The target was a sulfurtransferase from Blochmannia.

Target sequence: MNQDKTNIITDLNGYLINTQDWNEKIAIKLAQSEGIILNSIHWKIIYFVRMFYQEYSMFPKIQTLINIIATQHNQKKGNSRYLIQLFPKKSVAQQIAKIAGLPKPKKCL

Starting antibody Fv, numbered sequentially along each chain: VH: QVQLVESGGGVVKPGGSLRVSCVVSGFTFLISIMHWVRQAPGKGLEWVSSILALGGYTNYAESVKGRFTISRDNAKNSLYLQMNSLRAEDTAVYYCARVNPGKGGYPVLDPWGQGTLVTVSS VL: QAVVTQPPSVSGAPGQRVIISCTGSGSNILRGNSVHWYQQLPGTAPKLLIYGNNKRASGVPDRFSGSKSGTSASLAITGLQAEDEADYYCQSYLKGNPAVFGGGTKLTVL

Here is the predicted structure of the unmutated complex.
Amino acid sequence: MNQDKTNIITDLNGYLINTQDWNEKIAIKLAQSEGIILNSIHWKIIYFVRMFYQEYSMFPKIQTLINIIATQHNQKKGNSRYLIQLFPKKSVAQQIAKIAGLPKPKKCL
Amino acid sequence: QVQLVESGGGVVKPGGSLRVSCVVSGFTFLISIMHWVRQAPGKGLEWVSSILALGGYTNYAESVKGRFTISRDNAKNSLYLQMNSLRAEDTAVYYCARVNPGKGGYPVLDPWGQGTLVTVSS
Amino acid sequence: QAVVTQPPSVSGAPGQRVIISCTGSGSNILRGNSVHWYQQLPGTAPKLLIYGNNKRASGVPDRFSGSKSGTSASLAITGLQAEDEADYYCQSYLKGNPAVFGGGTKLTVL
Repeated sequence: MNQDKTNIITDLNGYLINTQDWNEKIAIKLAQSEGIILNSIHWKIIYFVRMFYQEYSMFPKIQTLINIIATQHNQKKGNSRYLIQLFPKKSVAQQIAKIAGLPKPKKCL
Repeated sequence: QVQLVESGGGVVKPGGSLRVSCVVSGFTFLISIMHWVRQAPGKGLEWVSSILALGGYTNYAESVKGRFTISRDNAKNSLYLQMNSLRAEDTAVYYCARVNPGKGGYPVLDPWGQGTLVTVSS
Repeated sequence: QAVVTQPPSVSGAPGQRVIISCTGSGSNILRGNSVHWYQQLPGTAPKLLIYGNNKRASGVPDRFSGSKSGTSASLAITGLQAEDEADYYCQSYLKGNPAVFGGGTKLTVL
């Protein structure tokens, strides 16, 4: 008898309803629904944004994410163009928040 | 090799001021969130203050708010805690610690420095 | 406001199992937040031991394990060894206080 799988329940805009249910398996599924296959730099950004939100209850400024790419991956790719390649929908912050299992960003630090 | 080295501890009278420092190496300081945590002699750990990556946002425990100022000099890989209006209850070993998101993105403190002792006495 | 409570001490003989509890009171500090554990050997700085309730930090033996249920978390140490004698702190977090520590537990190895 197959056991029922845990449903990923999002709102109409794709945000995880129970943010405390988030794990890496759920993140992969949320990313797939956004057309993204997560690589190592995606994960660095996702983990940073989750940590940042847990500490400040806010989303980091886009410039902080650009600095992560520049210092933790490739200095020449530390720019908004490459960040958009990683998260290609309009509002990069919203796309990251969806995949990271966080609320819709309102104001950034 | 990641290192955090605190300095600037010493003996100071109540009402006095002291600045402690933490010099870091072996990781990218610019993007790191940093904390000060203190431990009174024979007591437990108490969070004191945090400073955001890049340095824009700071936060303080209620017991030190208005008296202590956390700051960073990203060019010197240095974190500071300026302590004013010191009281006897501020006597403690002061540790700096890096926030490391680990797997899952948890804001854990790893690693910690060795600490620097601040003694406030008459 | 919210308090995280640990027993002040526990003891065990070599080879035994000990459990150190971490209990939250007040708001929803442990109910909705992860718990981390730090080991502080005598005369040294704290070191990350367990994070995210049950994940071992790099280099931590598998005889250390963590768990969380409701408003309570536990650190279990099996196969107790003399070098495990230390102070152990649980830590969680609240909005406005990113590091709420328990009072610490002194583990004595008999």

All structures and effects on binding were computed, not measured.

When the starting antibody was edited by heavy-chain Ile51Val+Val99Ile, it was predicted to bind far less strongly. Ile51 had only grazed target Tyr56, while Val99 had rested against target Met51. No reliable binding pose emerged. The larger isoleucine may have crowded Met51, but the two mutations were not separated. The starting design remained the baseline.

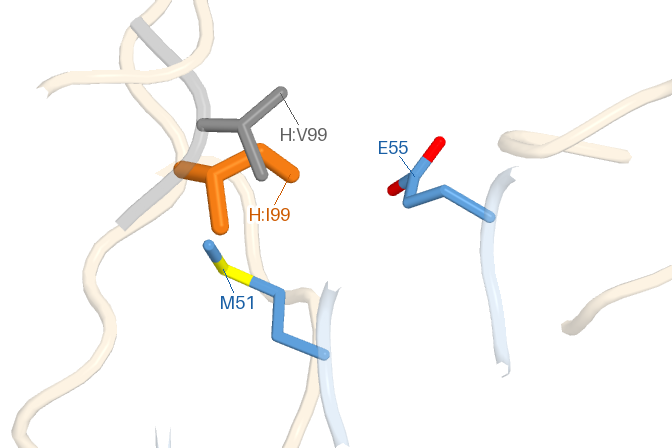
Heavy-chain Val99Ile near target Met51 and Glu55, with the old side chain in gray, the new in orange and target residues in blue. Only one of the repeated predictions is pictured each time, with dashes for its possible hydrogen bonds; a bond that most other predictions lack is treated as absent in the text.

Under heavy-chain Gly102Tyr + light-chain Gly32Tyr, the modelled interface became stronger. Heavy-chain Tyr102 made no lasting contact, where glycine had brushed target Tyr47, and light-chain Tyr32 only skimmed target Asn18 and Gln20. These contacts did not explain the gain. Elsewhere, heavy-chain Ser50 gained a hydrogen bond to target Tyr56 and Ile33 met target Glu55, while Ile31 traded target Asn67 for Thr71. Replacing flexible glycines may have adjusted the loops. This design became the baseline.

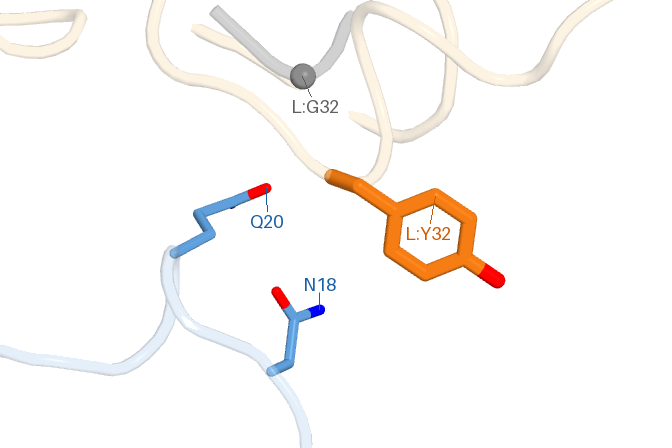
Light-chain Gly32Tyr with target Asn18 and Gln20.

Judged against the baseline, heavy-chain Leu52Val+Gly104Val conferred greatly diminished predicted binding, and no dependable pose was found. Leu52 had lain against target Phe48 and Phe52, its backbone hydrogen-bonded to target Tyr56. Gly104 had sat at the edge of target Trp22, Glu24 and Tyr47. Valine may have been too short for the aromatic patch at the first site or too bulky at the second. Neither mutation was kept.

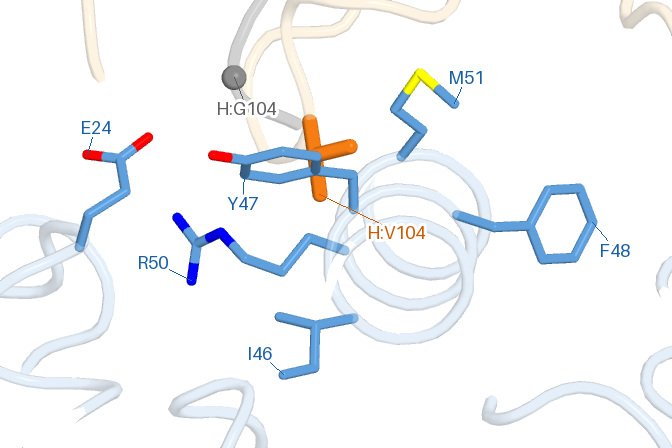
Heavy-chain Gly104Val, laid onto the earlier pose, with target Glu24, Tyr47, Arg50 and Met51.

With heavy-chain Pro101Val+Pro107Ser, predicted binding improved relative to the baseline. Pro101 had made slight contact with target Met51, whereas valine nestled against both Met51 and Tyr47, a suitable surface for a nonpolar side chain. Ser107 replaced proline's packing on target Gln54 with a backbone hydrogen bond. The backbones of heavy-chain Gly104 and Tyr57 also bonded to target Glu24 and Tyr56, respectively, although Ser50 and Asn59 lost hydrogen bonds. Removing the prolines may have let the loop settle more closely. Both mutations were carried forward.

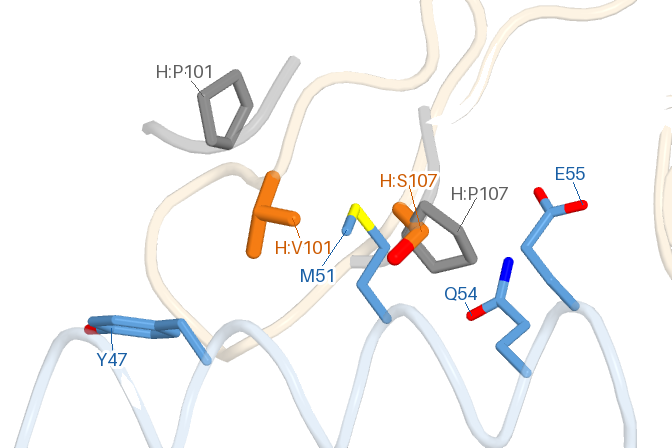
Heavy-chain Pro101Val+Pro107Ser with target Tyr47, Met51, Gln54 and Glu55.

Introducing heavy-chain Gly104Arg+Ser107Gln gave a steep decline in computed binding. Both original residues had bonded through their backbones, to target Glu24 and Gln54 respectively. Arginine could in principle pair with Glu24, yet the complex could not be modelled with confidence. This suggested that room for the loop mattered more than added polar groups. The baseline stood.

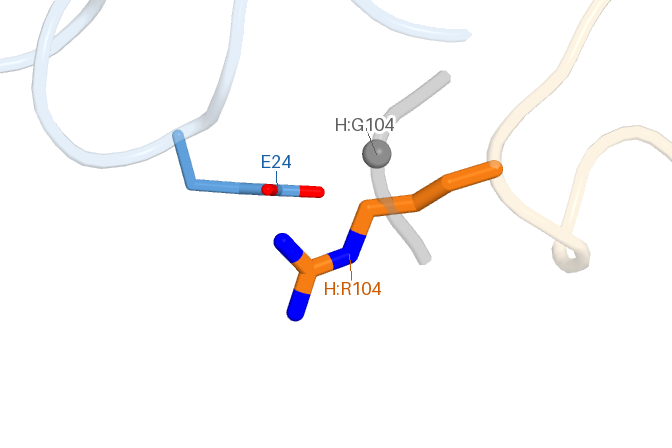
Heavy-chain Gly104Arg, laid onto the earlier pose, with target Glu24.

The variant carrying heavy-chain Ser107Arg + light-chain Tyr32Asn+Ser34Ala was predicted to bind much less strongly than the baseline. It had no trustworthy pose and was dropped. Alanine removed the hydroxyl with which light-chain Ser34 had bonded to target Gln20, a residue that Tyr32 had only grazed. Arginine placed a long, charged side chain where heavy-chain Ser107 had met target Gln54. Any of these changes could have contributed.

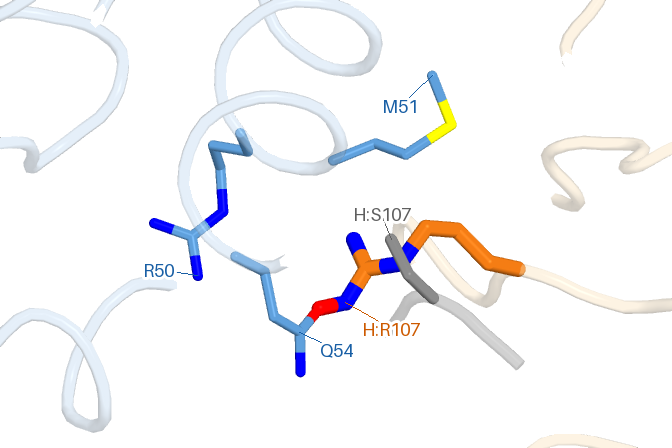
Heavy-chain Ser107Arg with target Arg50, Met51 and Gln54.

Edited by heavy-chain Ser50His+Gly55Glu + light-chain Lys95Tyr, the antibody was expected to bind more strongly. Ser50 had scarcely reached target Glu55 and Tyr56, but histidine lay against both and hydrogen-bonded to Glu55. Heavy-chain Glu55, replacing a glycine with no steady contact, bonded to target Thr64 and Asn67, whose side chains can donate hydrogen bonds to a carboxylate. Light-chain Tyr95 touched target Ser57 as lysine had, and the light-chain Arg31 backbone gained a bond to target Gln20. The new polar contacts plausibly outweighed the loss of heavy-chain Tyr57's bond to the target Lys61 backbone and Asn59's contact with target Tyr56. All three mutations entered the baseline.

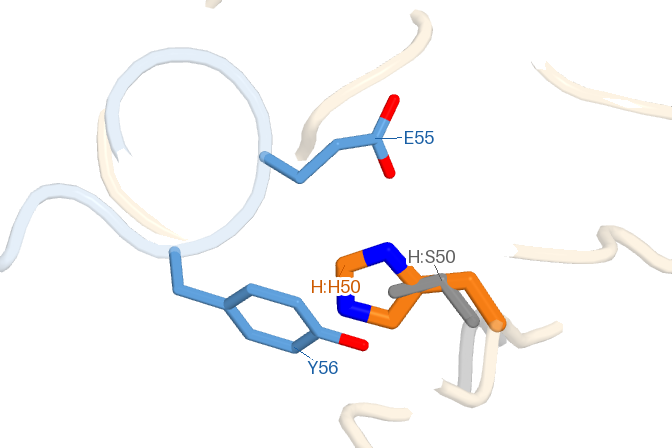
Heavy-chain Ser50His with target Glu55 and Tyr56.

Under heavy-chain Lys103Asp+Gly104Asp + light-chain Tyr93His, the predicted interface became far weaker, with no credible pose. Heavy-chain Lys103 had been in light contact with target Glu24, and the Gly104 backbone had bonded to it, so two aspartates there probably brought charge repulsion. Histidine also shrank the ring that light-chain Tyr93 had set against target Gln54. The baseline was retained.

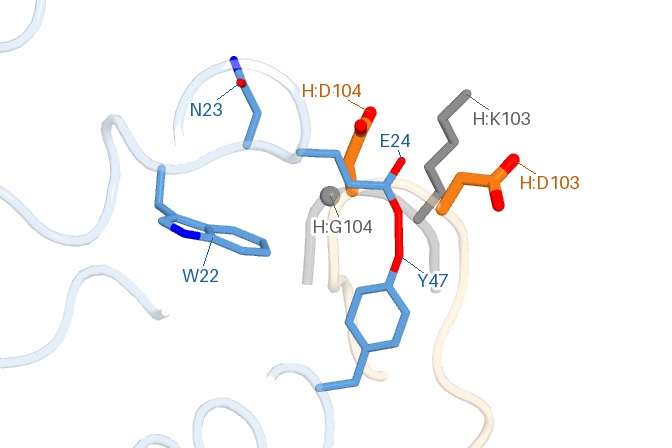
Heavy-chain Lys103Asp+Gly104Asp with target Trp22, Asn23, Glu24 and Tyr47.

Against the baseline, heavy-chain Ile31Leu + light-chain Arg31His conferred essentially no change in predicted binding. Leucine covered target Ile68, Thr71 and Gln72 as isoleucine had, suggesting that either aliphatic shape fitted. Light-chain His31 lost the backbone bond to target Gln20, apparently at little cost. The mutations were not adopted.

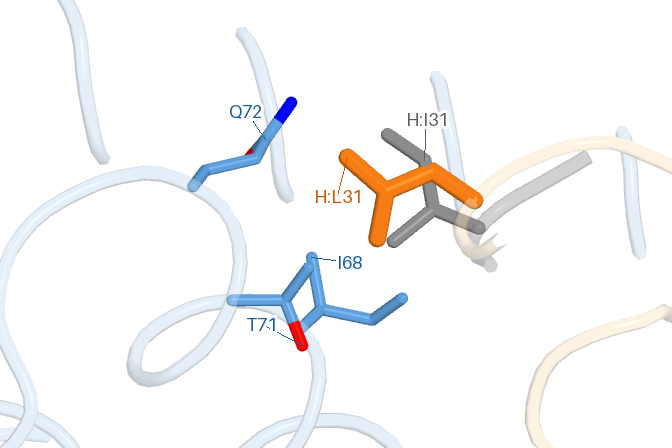
Heavy-chain Ile31Leu with target Ile68, Thr71 and Gln72.

With heavy-chain Ser107Leu + light-chain Tyr93Trp, modelled binding deteriorated sharply. Both original residues had engaged target Gln54, the serine through its backbone and the tyrosine by packing. Enlarging both may have overfilled that space, although the variant gave no reliable structure to confirm this. It was set aside.

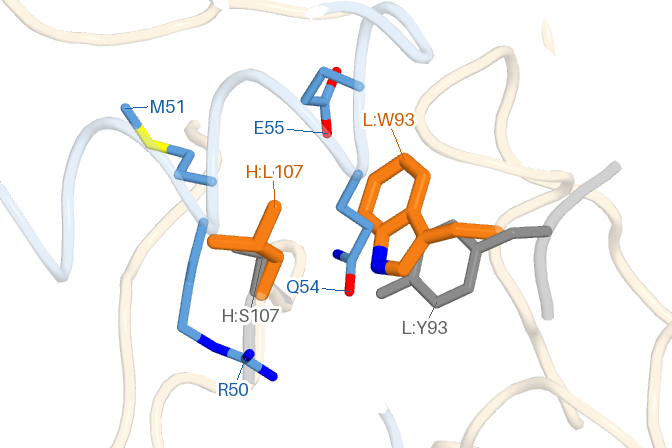
Heavy-chain Ser107Leu + light-chain Tyr93Trp, laid onto the earlier pose, with target Arg50, Met51, Gln54 and Glu55.

Introducing heavy-chain Ile31Phe+His50Ser + light-chain Tyr32Asn produced a large decline in predicted binding. Phe31 kept contact with target Thr71 and Gln72 but lost Ile68. Ser50 still hydrogen-bonded to target Glu55 but lacked histidine's packing against Glu55 and Tyr56. Heavy-chain Ile33 and Leu54 also lost contact with target Tyr56 and Asn67, respectively. Light-chain Asn32 preserved the backbone bond to target Gln20, so poorer heavy-chain packing was the likelier cause. The baseline was unchanged.

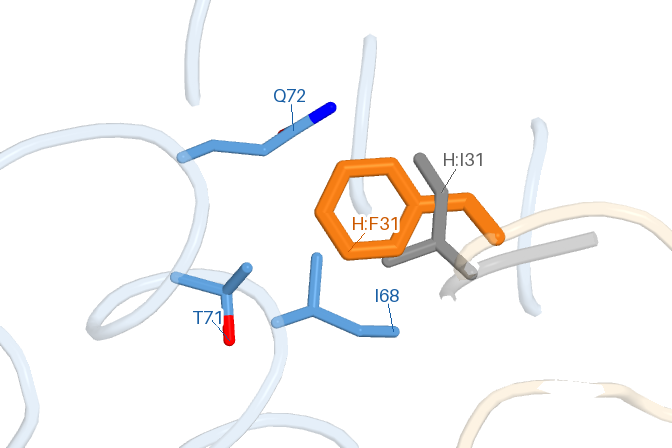
Heavy-chain Ile31Phe with target Ile68, Thr71 and Gln72.

The heavy-chain Gly105Leu+Ser107Asp variant was computed to bind far less strongly than the baseline, and its placement on the target was uncertain. Gly105 had lightly touched target Trp22, Glu24, Tyr47 and Arg50, perhaps leaving no room for leucine. Aspartate added a negative charge where Ser107 had bonded to target Gln54, next to acidic target Glu55. Neither mutation was retained.

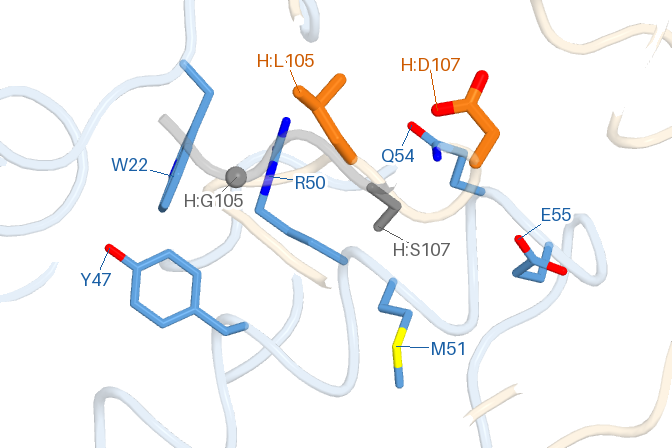
Heavy-chain Gly105Leu+Ser107Asp, laid onto the earlier pose, with target Trp22, Tyr47, Arg50, Gln54 and Glu55.

When edited by heavy-chain Leu30Ile+Ser107Glu + light-chain Tyr93Gln, the antibody was predicted to bind much less strongly. No convincing pose remained, and the design was discarded. Leu30 had rested on target Thr71, and the other two residues had met target Gln54. Every replacement of Ser107, whether neutral, basic or acidic, had now accompanied a large loss. This pointed to limited space, although none was tested alone.

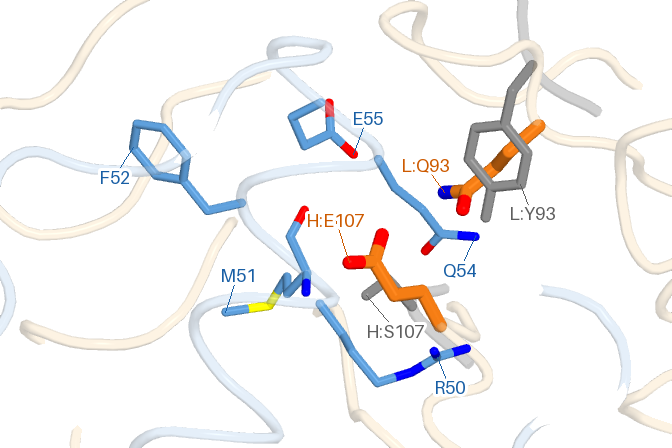
Heavy-chain Ser107Glu + light-chain Tyr93Gln with target Arg50, Met51, Gln54 and Glu55.

Under heavy-chain Thr28Gly+Tyr57Leu, the modelled interface became neither appreciably stronger nor weaker. Glycine gave up Thr28's marginal contact with target Thr71. Leu57 kept the packing against target Phe52 and Tyr56 and the backbone bond to Tyr56, but lost target Met58. Light-chain Arg31 also lost its bond to target Gln20. An aromatic ring thus seemed dispensable at heavy-chain position 57. The baseline was kept.

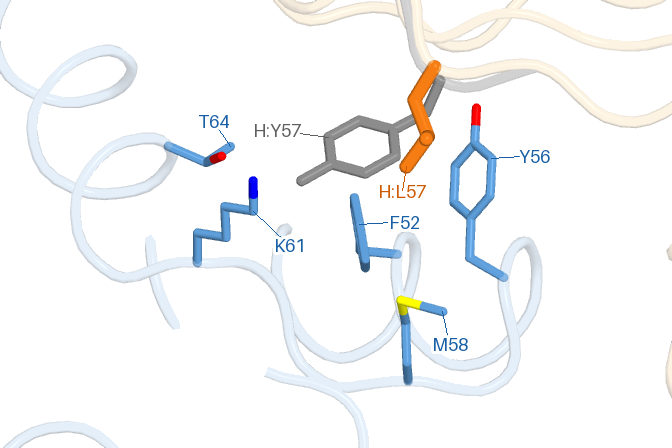
Heavy-chain Tyr57Leu with target Phe52, Tyr56, Met58, Lys61 and Thr64.

The best design overall carried heavy-chain Ser50His+Gly55Glu+Pro101Val+Gly102Tyr+Pro107Ser and light-chain Gly32Tyr+Lys95Tyr. It had a confidently modelled interface and was predicted to bind far more strongly than the starting antibody.

Final sequence: VH: QVQLVESGGGVVKPGGSLRVSCVVSGFTFLISIMHWVRQAPGKGLEWVSHILALEGYTNYAESVKGRFTISRDNAKNSLYLQMNSLRAEDTAVYYCARVNVYKGGYSVLDPWGQGTLVTVSS VL: QAVVTQPPSVSGAPGQRVIISCTGSGSNILRYNSVHWYQQLPGTAPKLLIYGNNKRASGVPDRFSGSKSGTSASLAITGLQAEDEADYYCQSYLYGNPAVFGGGTKLTVL

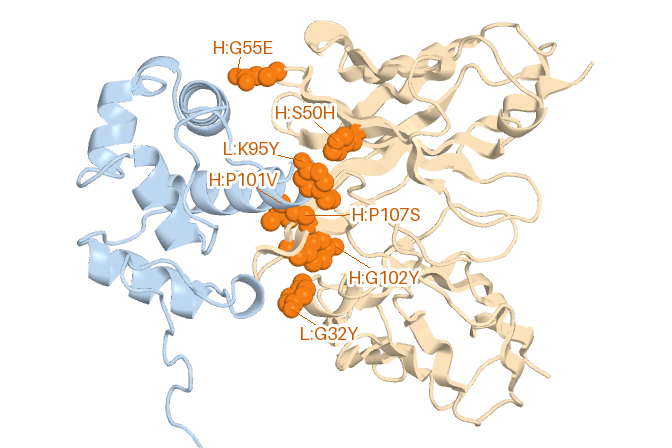
The final complex, with the target in pale blue, the binder in pale orange and side chains that differ from the start as orange spheres.

The predictions favored nonpolar cover for target Tyr47, Phe48, Met51, Phe52 and Tyr56, supplied by heavy-chain Ile33, Leu52, Val99 and Val101, with tyrosine or leucine at position 57. Isoleucine or leucine at heavy-chain position 31 suited target Ile68, Thr71 and Gln72. Polar sites favored matching partners: heavy-chain His35 and His50 for target Glu55, and heavy-chain Glu55 for target Thr64 and Asn67. Near target Glu24 and Gln54, the predictions favored small residues in the third heavy-chain loop (Gly104, Gly105 and Ser107), together with light-chain Tyr93. They argued against bulk or charge at those three loop positions, acidic residues facing target Glu24, replacement of light-chain Tyr93 and phenylalanine at heavy-chain position 31. Because mutations were always tested in combination, each of these preferences remained an inference.